Designing a minibinder against a Desulfurococcaceae nucleotidyltransferase domain

The target is a nucleotidyltransferase domain-containing protein from Desulfurococcaceae.

Target sequence: MLSRNFGKWLSRKLYVLKNWYNIASDVASILKKTIPNIEVYVFGSVIENKVSGASDVDILVVIPEDYDEFKTYLVLSKTLEDELGSTAYIIDLHVIHKSRLTMPPYKWWLKKSRRIL

Starting binder sequence: SSALEREIEEVLRDLENGDVSHLIEAARELKDPELRADLIDEFEQKGRNLKALLKAVQNGEDVDPDLIRFLLRKIRRKIPKIVARVLAAAAQ

Co-folded model of the target and the binder:
Amino acid sequence: MLSRNFGKWLSRKLYVLKNWYNIASDVASILKKTIPNIEVYVFGSVIENKVSGASDVDILVVIPEDYDEFKTYLVLSKTLEDELGSTAYIIDLHVIHKSRLTMPPYKWWLKKSRRIL
Amino acid sequence: SSALEREIEEVLRDLENGDVSHLIEAARELKDPELRADLIDEFEQKGRNLKALLKAVQNGEDVDPDLIRFLLRKIRRKIPKIVARVLAAAAQ
């Protein structure tokens, strides 16, 4: 029998995956407060209607060139964990500069994405 | 810090495991070039992020240990998902 805490986690994950658009909108609002002039896209299984129990919400964040990609990834990951708690585990965050949007794999992900911010 | 370094190294070792490395190399033979690149680049991105994290910890950079463990758990969960995607693609 599954523990009560595992059942709550599974319910949370299914809710997030089912409501990915609203969740991504909340994420974008949180991240916007931390880093100015960002673009936010959702891509991956939730967009392609291929969601399974192994799925995450894939979020692409485009940041200004004067911010370091890896340091910003760390800062934004901390911000999401602080604001969303365990829900942040379901979010797979990708932080890049705009120049990488014309390069694989982001070029291909962007074709199958939905812009949130 | 040496405990955190060992935790990062364990996850990096899982990613660079010989069996996993062989499966990722087999992904180069997939027929769909976009799928092929997507799987290989995702795997390599995780490896680069782990190496950057290990270097930051070794250099004494002020990174929250709880954040490190959170990120390690996320990456560890992604390794079997990547492997499963390669296996599913190879079966076609």

All structures and effects on binding described here are computed predictions that no experiment has tested.

What happens with Gln45Met, in the binder's third helix? The design is predicted to bind worse, so the starting sequence remains the template. Gln45 hydrogen-bonds to target Tyr106, a role methionine fills poorly. Losing that bond may matter, but the variant cannot be placed reliably on the target.

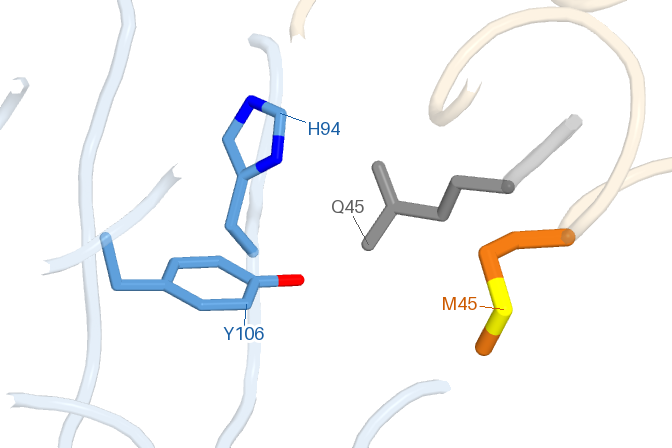
Gln45Met near target His94 and Tyr106, with the old side chain in gray, the new one in orange and target residues in blue. Throughout, dashed lines are the polar contacts of just the one model drawn; the discussion ignores those that don't recur across predictions.

How do Asp64His and Phe70Leu fare together? They are expected to reduce affinity and are dropped. The binder's loop residue Asp64 forms a salt bridge with target Lys78, while its Phe70, in the fourth helix, rests against target Glu81, Ala88 and Tyr89. Removing either the charge or the aromatic ring could be responsible, and the new binding mode is uncertain.

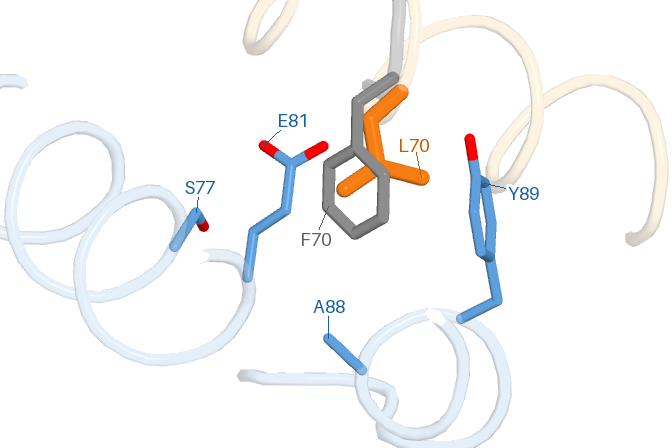
Phe70Leu, overlaid on the template's pose, near target Glu81, Ala88 and Tyr89.

What about Asp38Asn with Leu71Asp? This design is predicted to bind worse. In the template, Asp38 lies against target Trp109 and hydrogen-bonds to it, and Leu71 meets target Tyr73. Putting a charge at that hydrophobic contact could be costly, but the pair gives no dependable model and their effects cannot be separated.

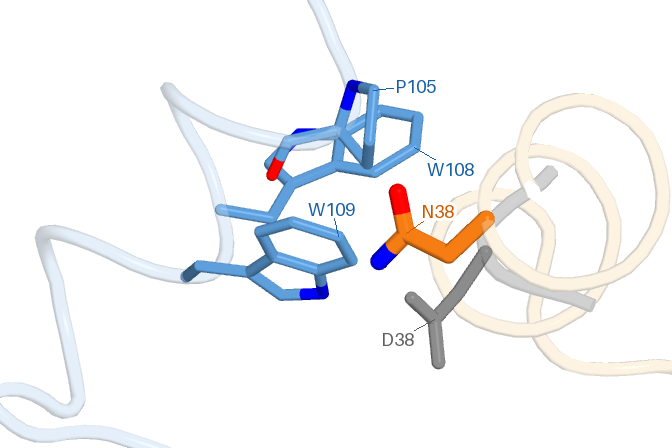
Asp38Asn, overlaid on the template's pose, near target Pro105, Trp108 and Trp109.

What does reversing a third-helix charge with Glu42Arg do? It is expected to enhance affinity greatly, and the design becomes the template. Glu42 sits close to another negative charge, target Asp92. Arginine instead forms salt bridges with target Asp58 and Asp92 and lies against Trp109, so turning repulsion into attraction probably explains the gain. Binder Lys74 also gains a hydrogen bond to the backbone of target Ala88.

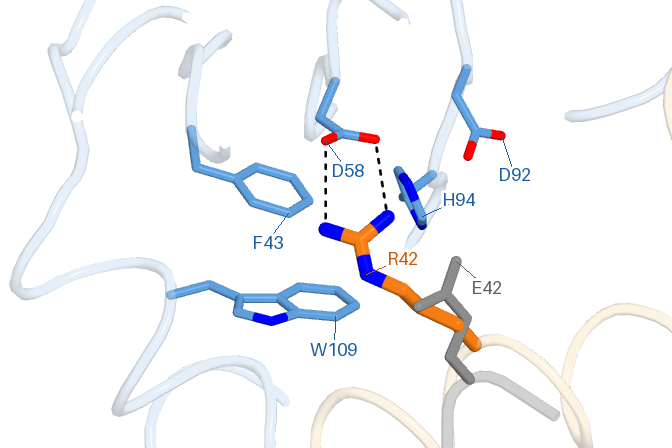
Glu42Arg among target Phe43, Asp58, Asp92, His94 and Trp109.

How does the binder respond to the added hydroxyl of Phe70Tyr? It is predicted to bind worse. Tyrosine keeps the packing against target Glu81, Ala88 and Tyr89 and adds hydrogen bonds to the backbone of Ala88 and Tyr89, but binder Asp38 loses its bond to target Trp109. New hydrogen bonds may not repay the cost of burying a polar group.

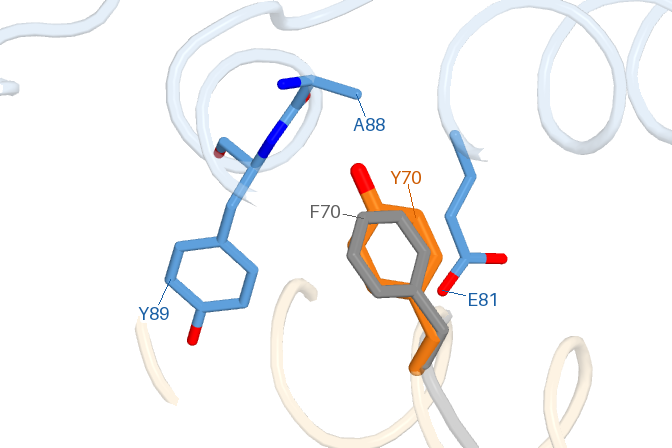
Phe70Tyr beside target Glu81, Ala88 and Tyr89.

What follows from combining Lys46Trp and Glu61Asp? The pair is predicted to be damaging. The template's Lys46 forms a salt bridge with target Asp92, whereas tryptophan finds no lasting partner, and neither acid at loop position 61 engages the target steadily. The hydrogen bond from binder Asp38 to target Trp109 also disappears. Which change matters most is unresolved.

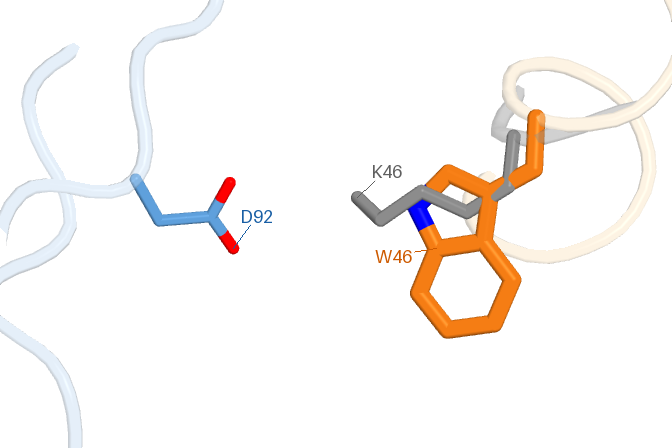
Lys46Trp near target Asp92.

Does shortening a side chain with Glu34Asp matter? The design is predicted to bind far worse. Binder Glu34 lies against target Trp108 and pairs with Lys111. Aspartate pairs with target Lys112 instead but leaves Trp108, and binder Asp38 stops packing against Trp109. The charge is unchanged, so glutamate's extra reach seems to be what counts.

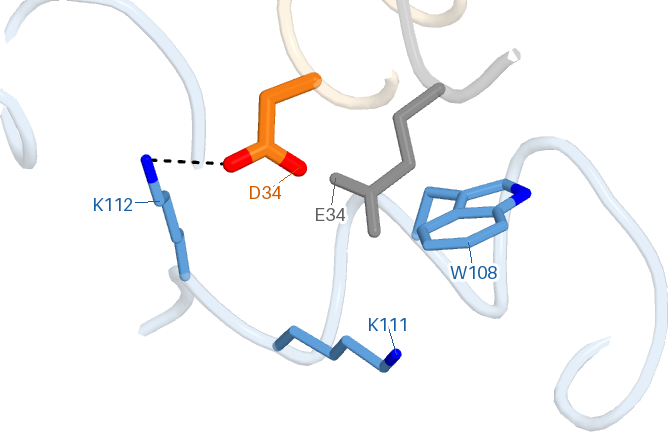
Glu34Asp near target Trp108, Lys111 and Lys112.

What about enlarging the residue one helical turn along, with Ala37Leu? This is expected to reduce affinity sharply. Both side chains touch target Trp108, so the contacts alone do not explain the result. The helix may lie too close to the target here to accommodate leucine comfortably.

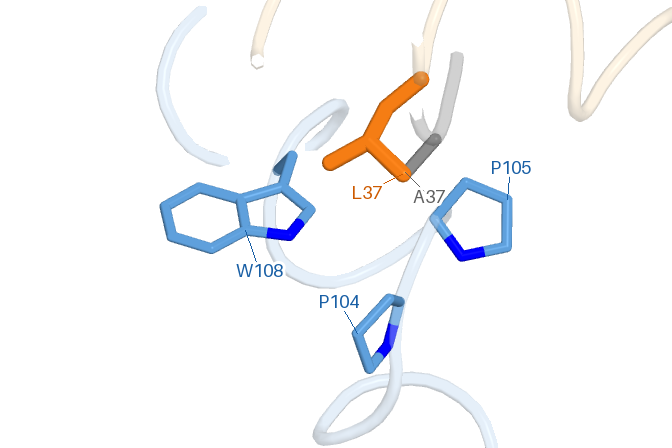
Ala37Leu beside target Pro104, Pro105 and Trp108.

How does Lys78Arg, in the binder's fourth helix, compare? It is predicted to be tolerated, with essentially no change, and the template keeps lysine. Arginine retains the salt bridge to target Asp56, adds one to Asp92 and hydrogen-bonds to the backbone of Tyr89 and Ile91. Meanwhile, binder Asp38 and Arg42 lose their packing against target Trp109, which may cancel the gains.

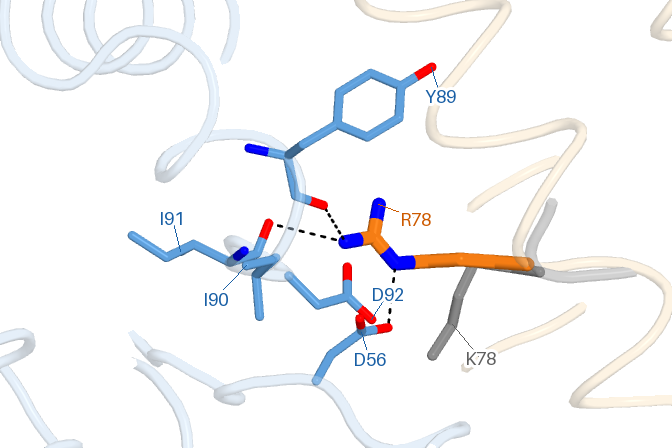
Lys78Arg near target Asp56, Tyr89, Ile91 and Asp92.

What happens when Gln45Met is paired with Leu71Met? The design is predicted to bind much worse, and its position on the target is uncertain. In this template, Gln45 only grazes target Tyr106, while Leu71 rests on target Tyr73. Gln45Met was already unfavorable alone in the starting sequence, so the loss cannot simply be assigned to Leu71Met.

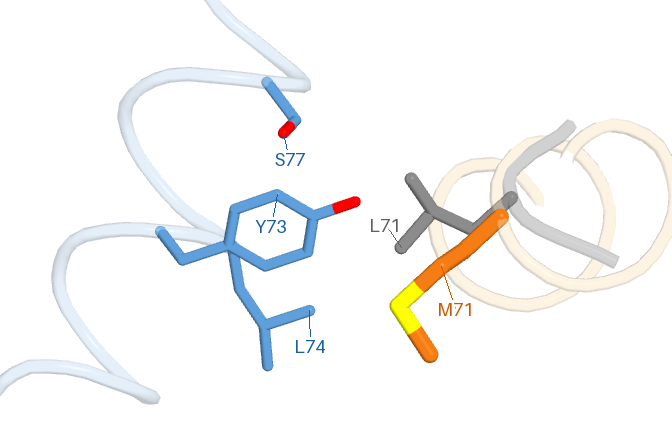
Leu71Met near target Tyr73, Leu74 and Ser77.

And Glu34Asn together with Leu67Phe? They are predicted to be strongly damaging, with no trustworthy model of the complex. Asparagine lacks the length and charge with which Glu34 engages target Trp108 and Lys111. Phenylalanine may crowd the spot where Leu67 fits against target Leu74, Ser77 and Lys78. Either could account for the loss.

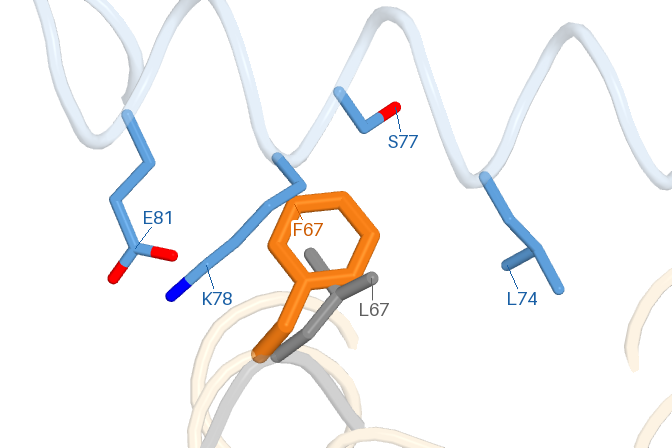
Leu67Phe, overlaid on the template's pose, near target Leu74, Ser77, Lys78 and Glu81.

What comes of Asp41Met with Lys46Glu, both in the third helix? The design is predicted to bind better and becomes the template. Methionine packs against target Pro105 as aspartate did, and its nonpolar chain plausibly suits that ring better. Yet Glu46 trades a salt bridge with target Asp92 for a like-charge approach, and binder Lys78 loses its bridge to target Asp56. The contacts explain the gain poorly, and neither substitution can be credited alone.

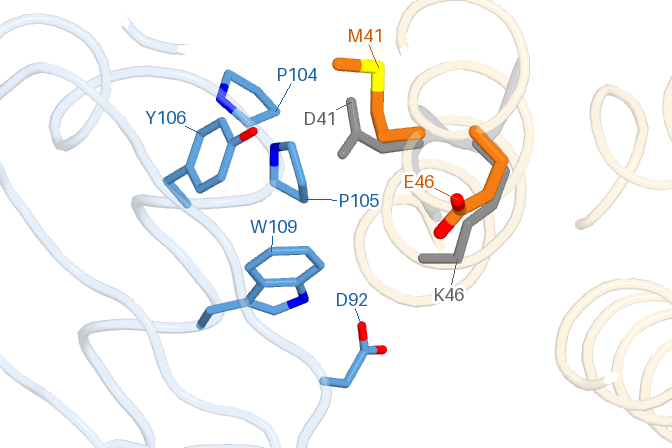
Asp41Met and Lys46Glu near target Asp92, Pro105, Tyr106 and Trp109.

What is the effect of Pro33Trp, near the start of the same helix? It is expected to reduce affinity substantially. Proline only brushes target Trp108, but the larger tryptophan makes no stable target contact, and binder Glu34 loses its packing against Trp108. The bulky ring may unsettle how this end of the helix sits.

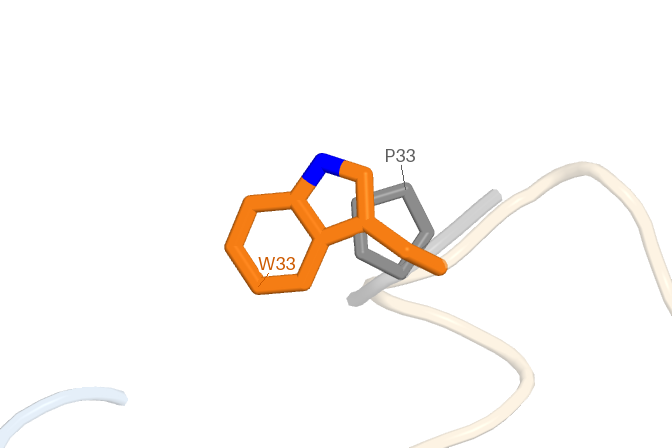
Pro33Trp, with the earlier binder overlaid on the new pose and no target residue near enough to show.

Are the two basic residues interchangeable in Arg42Lys? The lysine design is predicted to bind far worse. It keeps the salt bridge to target Asp58 and packs against His94 and Trp109, but lets go of Asp92. Arginine's broad guanidinium group appears able to span the target's aspartates in a way that lysine's compact amine cannot.

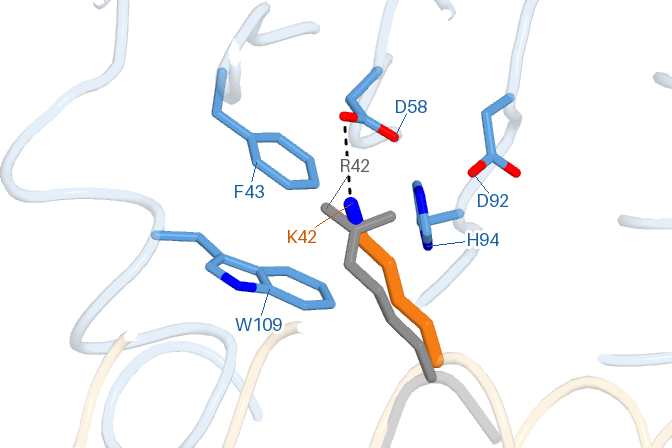
Arg42Lys among target Asp58, Asp92, His94 and Trp109.

How does Pro33Glu fare alongside Glu34Asp? The combination is predicted to be very damaging. In this template, Pro33 grazes target Trp108, while Glu34 lies against that ring and pairs with target Lys112. Neither new residue holds a steady contact. The result echoes Glu34Asp alone and says little about Pro33Glu itself.

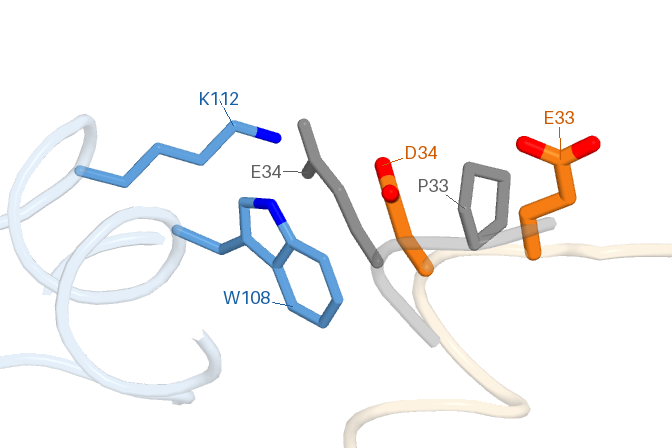
Pro33Glu and Glu34Asp near target Trp108 and Lys112.

What if Asp38Leu places a hydrophobic side chain in the third helix? A large drop in affinity is expected, and no reliable binding mode emerges. Asp38 both packs against target Trp109 and hydrogen-bonds to it, and leucine cannot make that bond. Since the design containing Asn38 also fared poorly, a small acid may suit this spot best, although that design carried a second substitution.

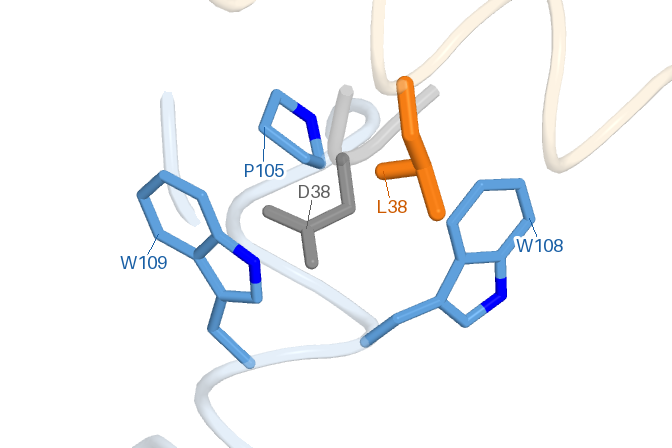
Asp38Leu, overlaid on the template's pose, near target Pro105, Trp108 and Trp109.

What does Pro33Glu do by itself? It is predicted to be advantageous and is carried forward. Glutamate packs against target Trp108, which proline hardly reached, and binder Met41 gains contact with target Tyr106. A flexible side chain may settle against the ring where tryptophan did not. This also points to Glu34Asp as the liability in the earlier pair.

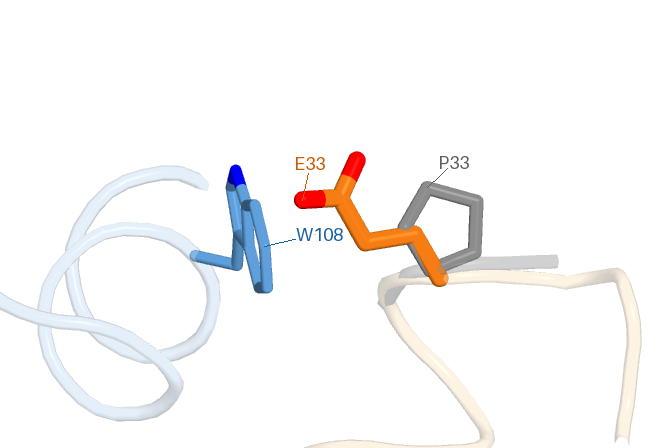
Pro33Glu beside target Trp108.

The best design overall carries Pro33Glu, Asp41Met, Glu42Arg and Lys46Glu. It is predicted to bind far better than the starting sequence, with a confidently modeled interface.

Final binder sequence: SSALEREIEEVLRDLENGDVSHLIEAARELKDEELRADLIMRFEQEGRNLKALLKAVQNGEDVDPDLIRFLLRKIRRKIPKIVARVLAAAAQ

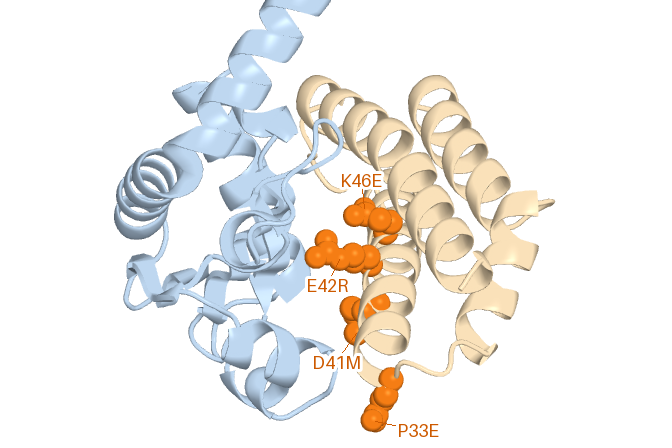
The final complex, with the target in pale blue, the binder in pale orange and the substituted side chains as orange spheres.

The predictions favor a binder whose third helix fits closely along target Pro105, Tyr106, Trp108 and Trp109. That means glutamate at binder positions 33 and 34, a small alanine at 37 and aspartate at 38, with glutamine retained at 45. Above all, they favor arginine at 42 to engage target Asp58 and Asp92. Met41 and Glu46 are supported only as a pair.

On the fourth helix, the favored design keeps Leu67, Phe70 and Leu71 against the target surface that includes Tyr73, Leu74, Ala88 and Tyr89, although positions 67 and 71 were changed only in combinations. Either lysine or arginine suits binder position 78, near the target's aspartates, and binder Asp64 retains its pairing with target Lys78.

The predictions argue against tryptophan at binder position 33, a shorter side chain at 34, leucine at 37 or 38, an acid or lysine at 42, methionine at 45 and tyrosine at 70. They also caution against judging a substitution by its own new bonds, since these can come with lost contacts elsewhere, particularly at target Trp109.